# Changing a minibinder against a Cytophaga AIG2-like protein

The target is a gamma-glutamylcyclotransferase AIG2-like domain-containing protein from Cytophaga, possibly just one domain of it.

Target sequence: MHIFVYGTLKKTYKNLNAFTAVFHANTEWLCHAVVKGDMYMKDWYPALKLGGENLVFGEIYRINSPVLLETIDQYEDAITQEEYAIKLKHLDPITSDYVRRHIRIDDMECWIYEYLGEVSERMRIENGVFEMR

Starting binder sequence: QKFAGDGKNEEKILLKFIYRQVERLEEKASKEEGEKRQRYNDYVKRIENYIEDYEKGKISLEELGKKVGEVLREVRKDE

Every structure and binding outcome here is a computed prediction, with no measurement behind it.

## Trial 1: Asn9Arg and Glu62Leu

Binder Asn9, in helix 1, has no steady target contact, while Glu62, in helix 3, rests against target Ala18 and Ala21. Are Asn9Arg and Glu62Leu tolerated without loss of predicted affinity?

Result: Yes, and predicted affinity even improves. Arg9 hydrogen-bonds to the backbone of target Gln74, and Leu62 meets target Asn17. Arginine's reach may help, as may removing a charge beside two alanines. Both changes enter the running best.

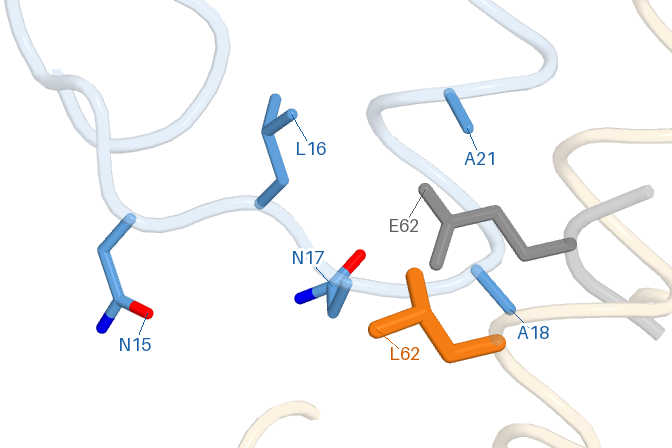
Glu62Leu near target Asn17, Ala18 and Ala21, with the old side chain gray, the new one orange and target residues blue. Dashes in these pictures mark polar contacts in a single prediction; only those that persist from model to model count as bonds in the text.

## Trial 2: Arg73Asp and Arg76Lys

In helix 3, binder Arg73 leans on target Ala25, while Arg76 hydrogen-bonds to that residue's backbone and touches target Asn26. Should we expect Arg73Asp with Arg76Lys to boost binding?

Result: No, expect a decline. Asp73 hardly reaches Ala25, and Lys76 bonds to the target backbone at Ala25 and Thr27 but leaves Asn26. The shorter side chains probably cover this patch less well.

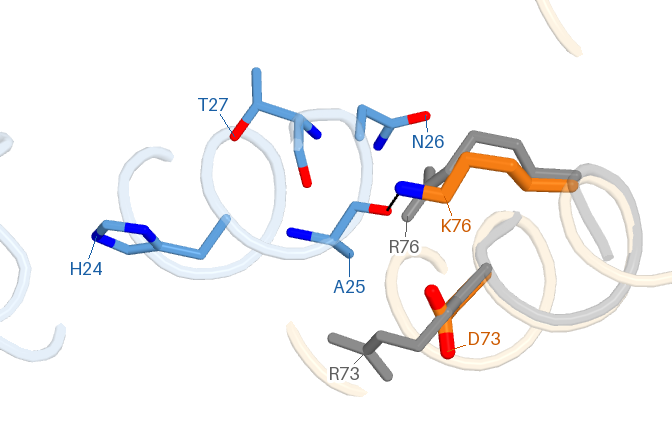
Arg73Asp and Arg76Lys beside target Ala25, Asn26 and Thr27.

## Trial 3: Arg20Asp

Binder Arg20, in helix 1, lies against target Val67 and forms a salt bridge with target Glu70. What does Arg20Asp do to predicted affinity?

Result: It lowers it sharply, leaving no reliable bound structure. Aspartate probably fails to cover the valine and brings a repelling charge toward the glutamate.

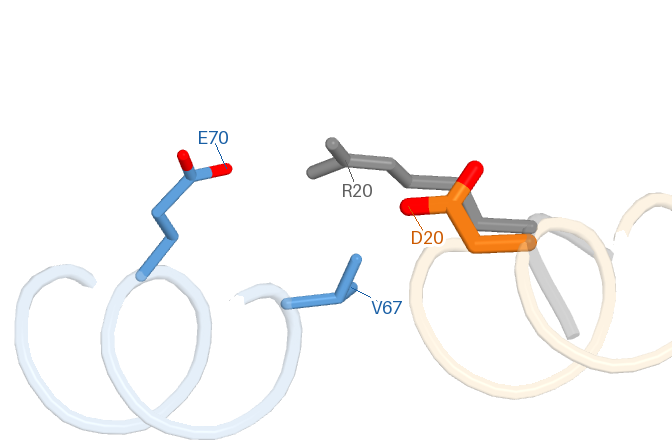
Arg20Asp with target Val67 and Glu70.

## Trial 4: Phe3Tyr and Leu62Asn

Binder Phe3, in the N-terminal loop, touches target Tyr75, and Leu62 touches target Asn17. Do Phe3Tyr and Leu62Asn strengthen the modelled hold?

Result: No, predicted binding gets weaker. Tyr3 moves to target Asn17 and Trp44, while Asn62 keeps Asn17 and adds a backbone hydrogen bond at target Ala18. Leaving Tyr75 may cost more than these contacts return, though neither change is isolated.

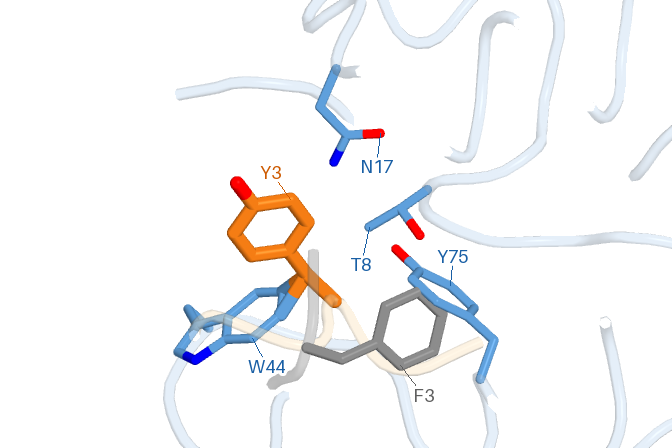
Phe3Tyr near target Asn17, Trp44 and Tyr75, with the old binder laid onto the new pose.

## Trial 5: Arg20Tyr and Arg73Asp

Binder Arg20 engages target Val67 and Glu70, and Arg73 meets target Ala25. Do Arg20Tyr and Arg73Asp leave the target bound more firmly than the running best does in the model?

Result: No, less firmly, by prediction. Tyr20 retains Val67 but has no charge for the salt bridge, and Asp73 only grazes Ala25. Either loss could account for the decline.

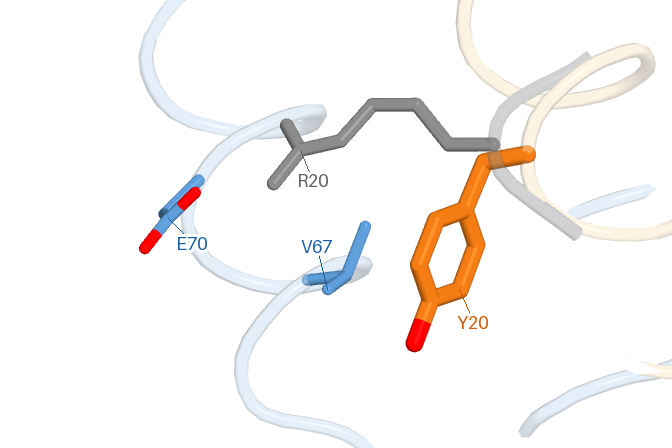
Arg20Tyr beside target Val67 and Glu70.

## Trial 6: Lys2Ile and Leu62Ile

Binder Lys2, in the N-terminal loop, lies along target Trp44 and Tyr45, while Leu62 meets target Asn17. Would Lys2Ile with Leu62Ile likely compromise the hold?

Result: Yes, a weaker hold is predicted, and the binder's placement becomes uncertain. Isoleucine branches close to the backbone, which might suit either site poorly, and it removes the charge at position 2.

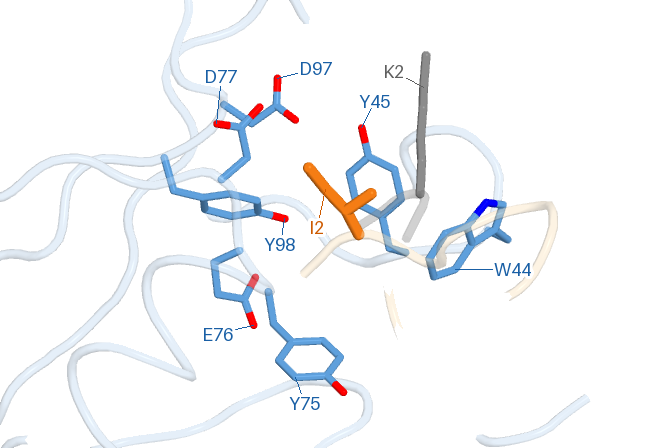
Lys2Ile near target Trp44, Tyr45 and Asp97, with the variant laid onto the earlier design's pose.

## Trial 7: Gln1Asn and Leu62Gln

Binder Gln1, at the loop's tip, touches target Glu76, and Leu62 touches target Asn17. Are Gln1Asn and Leu62Gln tolerated without loss of predicted affinity?

Result: Yes, predicted affinity is about unchanged. Asn1 hydrogen-bonds to Glu76 and the target's Tyr75 backbone, and Gln62 spans target Asn17, Ala18 and Ala21. Binder Leu72 and Arg76 lose contacts, perhaps offsetting those gains. Neither change is kept.

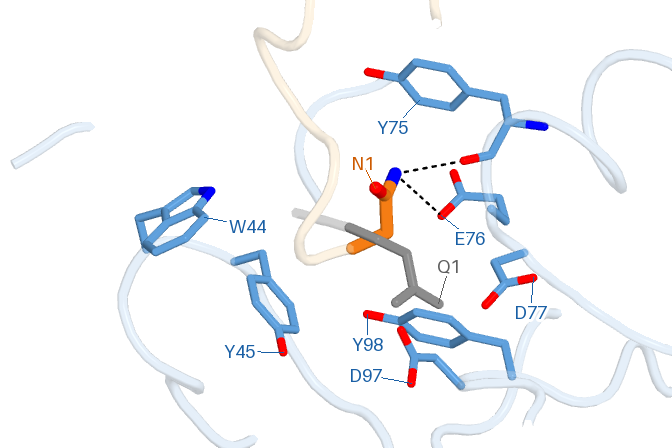
Gln1Asn near target Tyr75 and Glu76.

## Trial 8: Ile13Phe and Leu62Gln

Binder Ile13, in helix 1, nestles against target Gln74 and Tyr75, while Leu62 meets target Asn17. Should we expect Ile13Phe with Leu62Gln to boost binding?

Result: No, expect a steep decline, with no dependable model of the complex. Since Gln62 is tolerated alongside Asn1, suspicion falls on Phe13, whose ring may not fit here.

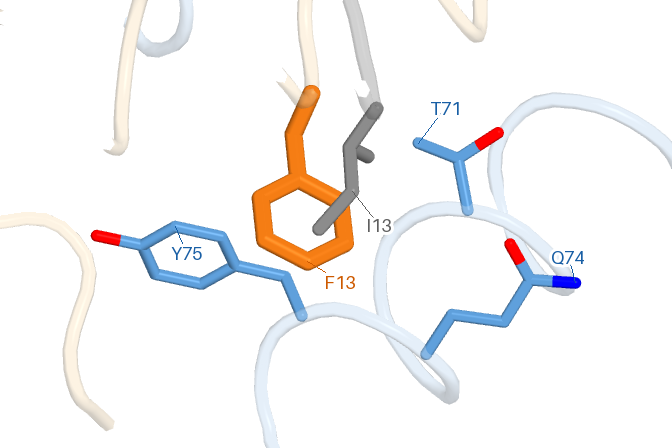
Ile13Phe with target Thr71, Gln74 and Tyr75.

## Trial 9: Phe3Leu and Leu62Lys

Binder Phe3 contacts target Tyr75, and Leu62 contacts target Asn17. What do Phe3Leu and Leu62Lys do to predicted affinity?

Result: They lower it. Leu3 touches target Thr8 and Tyr75, and Lys62 touches target Asn17 and Ala18. Both old partners remain, so the contacts do not explain the decline.

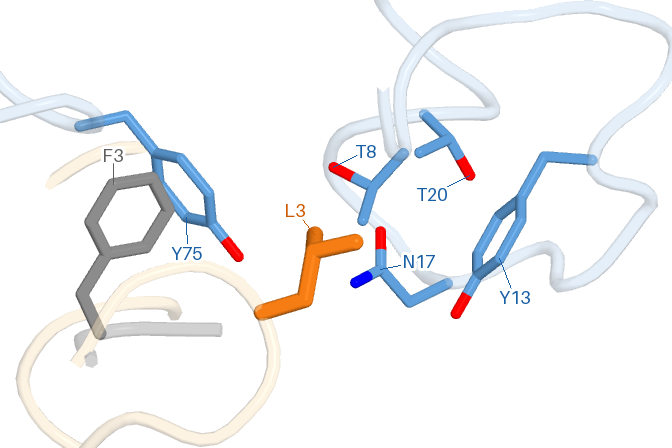
Phe3Leu near target Thr8 and Tyr75, with the old binder laid onto the new pose.

## Trial 10: Lys2Glu and Glu10Asn

Binder Lys2 rests on target Trp44 and Tyr45. Glu10, in helix 1, touches target Tyr75 and hydrogen-bonds to it through the binder backbone. Do Lys2Glu and Glu10Asn strengthen the modelled hold?

Result: No, predicted binding gets much weaker, and no trustworthy arrangement emerges. Glu2 may be repelled by nearby target Asp97, the lysine's salt-bridge partner in the starting design, but Asn10 could also contribute.

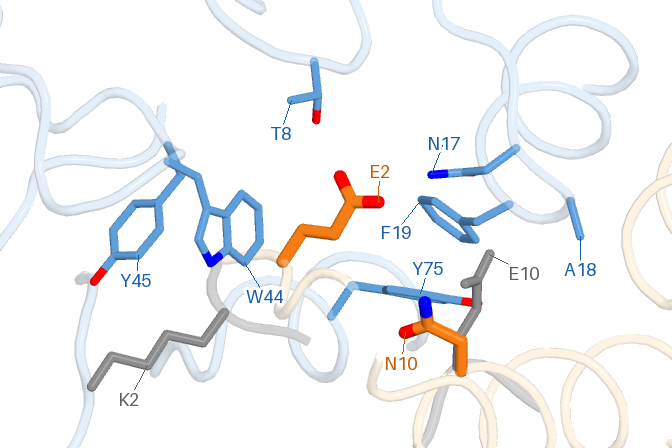
Lys2Glu and Glu10Asn near target Trp44, Tyr45 and Tyr75, with the variant laid onto the earlier design's pose.

## Trial 11: Phe3Leu and Ile13Ala

Binder Phe3 and Ile13 both touch target Tyr75, and Ile13 also meets target Gln74. Do Phe3Leu and Ile13Ala leave the target bound more firmly than the running best does in the model?

Result: No, far less firmly, by prediction, and the binder cannot be placed reliably. Shrinking both side chains plausibly strips hydrophobic cover from Tyr75. The milder decline with Leu3 in trial 9 suggests a role for Ala13.

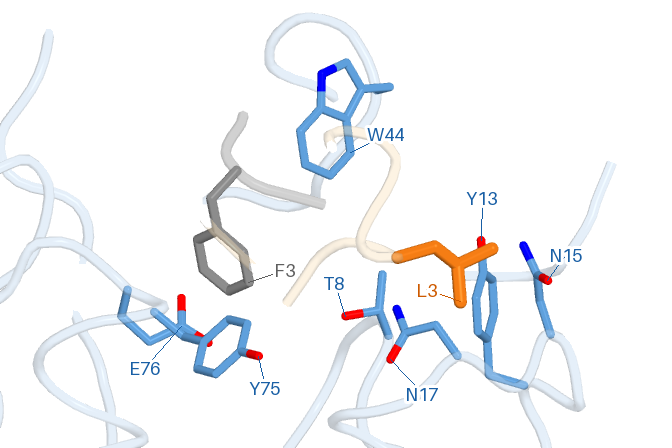
Phe3Leu near target Thr8, Trp44 and Tyr75, with the variant laid onto the earlier design's pose.

## Trial 12: Phe17Leu

Binder Phe17, in helix 1, sits among target Val22, Val67, Leu68 and Thr71. Would Phe17Leu likely compromise the hold?

Result: Yes, the predicted loss is large, and the bound structure becomes doubtful. Leucine is also hydrophobic, so this largely nonpolar pocket probably needs the size and flat shape of the ring.

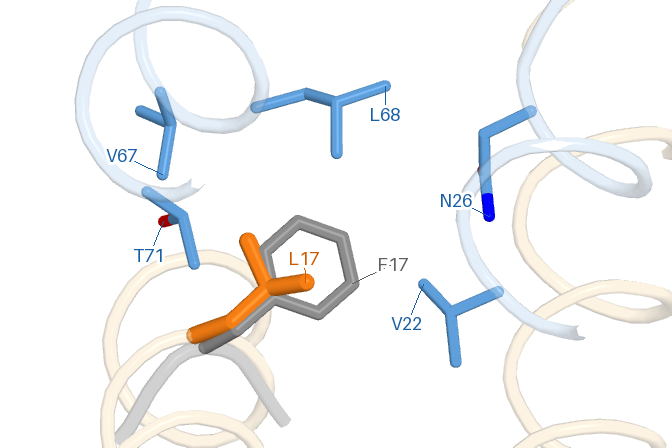
Phe17Leu among target Val22, Val67, Leu68 and Thr71.

## Trial 13: Ile18Leu and Tyr54Met

Neither binder Ile18, in helix 1, nor Tyr54, in helix 2, steadily touches the target. Are Ile18Leu and Tyr54Met tolerated without loss of predicted affinity?

Result: Yes, and predicted affinity rises, so both join the running best. Neither new residue makes steady target contact. Binder Asp6 gains contacts with target Asn17 and Ala18, while binder Leu14 leaves Ala18. Altered packing within the binder may be responsible.

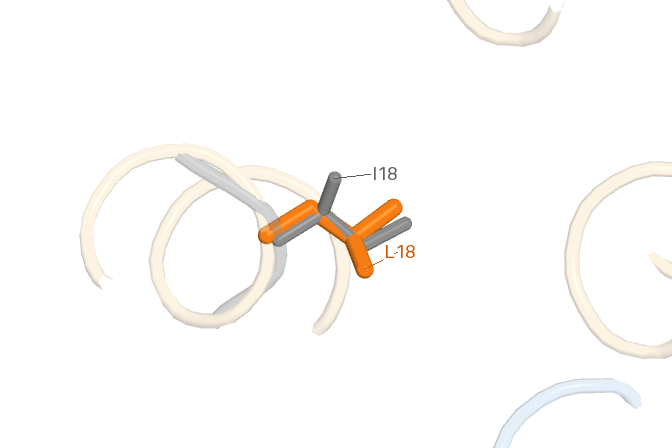
Ile18Leu, with no target residue close enough to draw.

## Trial 14: Glu52Lys and Gly69Ala

Binder Glu52, in helix 2, has no steady target contact, and Gly69, in helix 3, just brushes target Ala21 and Ala25. Should we expect Glu52Lys with Gly69Ala to boost binding?

Result: Yes, a boost is predicted, and both are carried forward. Ala69 settles against Ala21, while Lys52 makes no steady contact. The added methyl may fill a gap and steady the helix, though the charge reversal could also help.

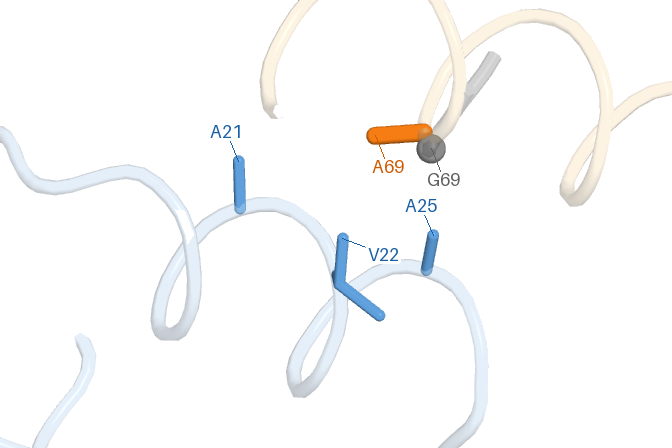
Gly69Ala facing target Ala21, Val22 and Ala25.

## Trial 15: Lys2Ala

Binder Lys2 now touches target Tyr45, Glu76 and Tyr98, bonds to Glu76 through its own backbone, and forms a salt bridge with target Asp97. What does Lys2Ala do to predicted affinity?

Result: It lowers it. Ala2 keeps both tyrosines and the backbone bond but loses the salt bridge, and binder Gln1 loses hydrogen bonds to target Tyr6 and Gly7. The long, positive lysine probably anchors the loop, consistent with the declines involving Ile2 and Glu2.

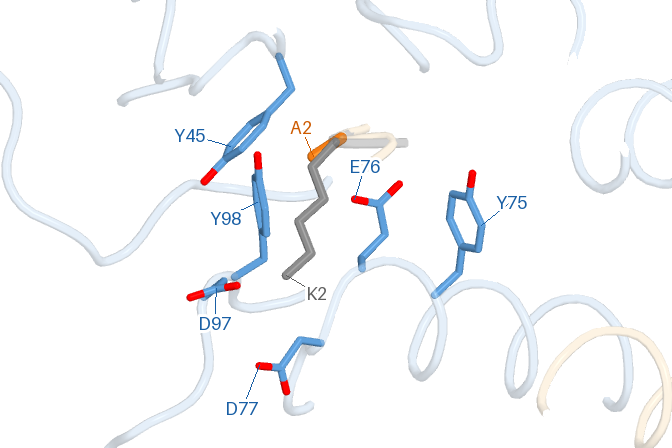
Lys2Ala near target Tyr45, Glu76, Asp97 and Tyr98.

## Trial 16: Ile13Val and Phe17Tyr

Binder Ile13 meets target Gln74, and Phe17 occupies the pocket of target Val22, Val67, Leu68 and Thr71. Do Ile13Val and Phe17Tyr strengthen the modelled hold?

Result: No, predicted binding gets much weaker. Val13 touches Gln74 and target Tyr75, and Tyr17 keeps the same neighbours, so the contacts offer no explanation. A hydroxyl in a nonpolar pocket, or a looser fit from valine, might be costly.

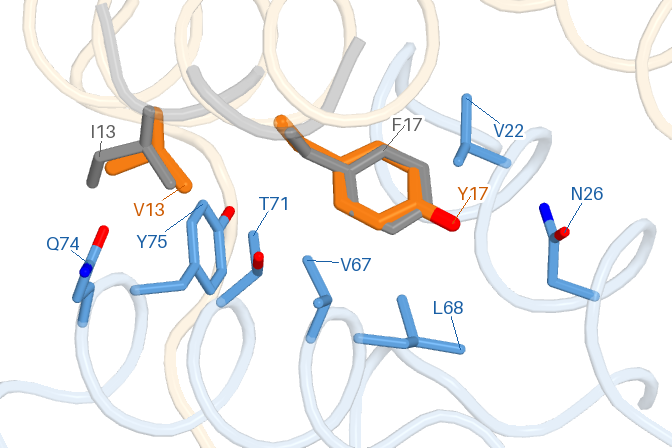
Ile13Val and Phe17Tyr with target Val22, Val67, Leu68, Thr71, Gln74 and Tyr75.

## Trial 17: Glu74Lys

Binder Glu74, in helix 3, has no steady target contact. Does Glu74Lys leave the target bound more firmly than the running best does in the model?

Result: Yes, more firmly, by prediction, and the change is kept. Lys74 makes no steady contact either, but binder Lys66 now reaches target Asn15. The effect seems indirect, perhaps because a more positive binder suits this acid-rich target.

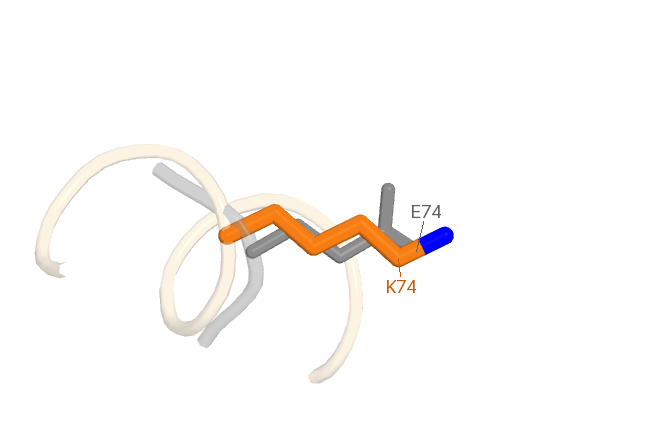
Glu74Lys, with no target residue near enough to show.

## Trial 18: Ala4Leu and Arg76Lys

Binder Ala4, in the N-terminal loop, grazes target Trp44. Arg76 touches target Asn26 and hydrogen-bonds to the target backbone at Ala25 and Thr27. Would Ala4Leu with Arg76Lys likely compromise the hold?

Result: Yes, a weaker hold is predicted. Leu4 only skims target Tyr75, Lys76 keeps just the Thr27 bond, and binder Lys66 and Leu72 lose contacts. As in trial 2, lysine leaves Asn26, suggesting that arginine's broad tip fits better, though this change is never tested alone.

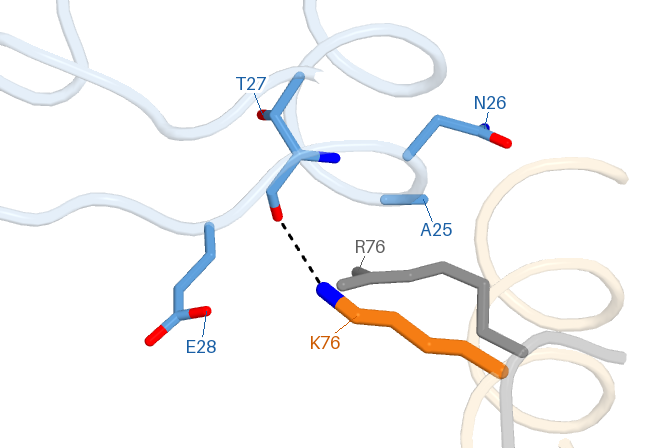
Arg76Lys beside target Ala25, Asn26 and Thr27.

## The best design

The design from trial 17 is the best overall, with a confidently modelled interface and far better predicted binding than the start. It carries Asn9Arg, Ile18Leu, Glu52Lys, Tyr54Met, Glu62Leu, Gly69Ala and Glu74Lys.

Final binder sequence: QKFAGDGKREEKILLKFLYRQVERLEEKASKEEGEKRQRYNDYVKRIENYIKDMEKGKISLLELGKKVAEVLRKVRKDE

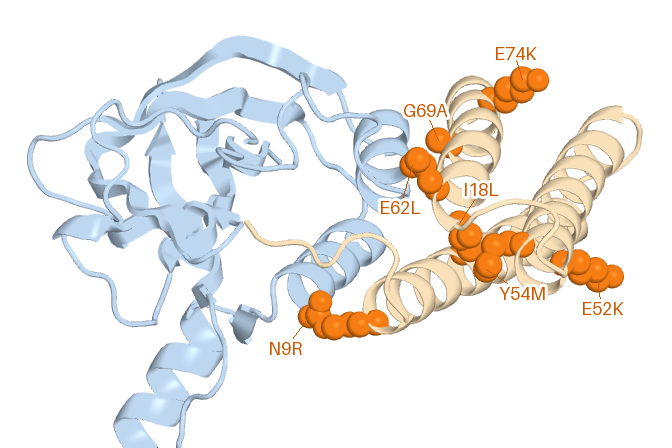
The whole final complex, with the target pale blue, the binder pale orange and side chains that differ from the start as orange spheres.

## What this target wants from a binder

In helix 1, the predictions favor Phe17 in the pocket of target Val22, Val67, Leu68 and Thr71, and a long, positive Arg20 across target Val67 and Glu70. They also favor Arg9 reaching the target's Gln74 backbone and a medium-sized, hydrophobic Ile13 against target Gln74 and Tyr75.

In the binder's loop, they favor Lys2 paired with target Asp97 and an aromatic Phe3 among target Thr8, Leu16, Trp44 and Tyr75. In helix 3, they favor a small Ala69 against target Ala21 and long arginines at 73 and 76 along target Ala25 to Thr27. Leu62 is retained beside target Asn17, although glutamine appears acceptable alongside Asn1. Positions without target contact matter too, as Lys74 and the Leu18 and Met54 pair show.

The clearest changes to avoid, each predicted to hurt alone, are Phe17Leu, Arg20Asp and Lys2Ala. Paired changes also argue, less directly, against resizing Ile13, replacing Phe3, adding a hydroxyl to Phe17, shortening Arg76, or putting an acid at binder position 2 or 73.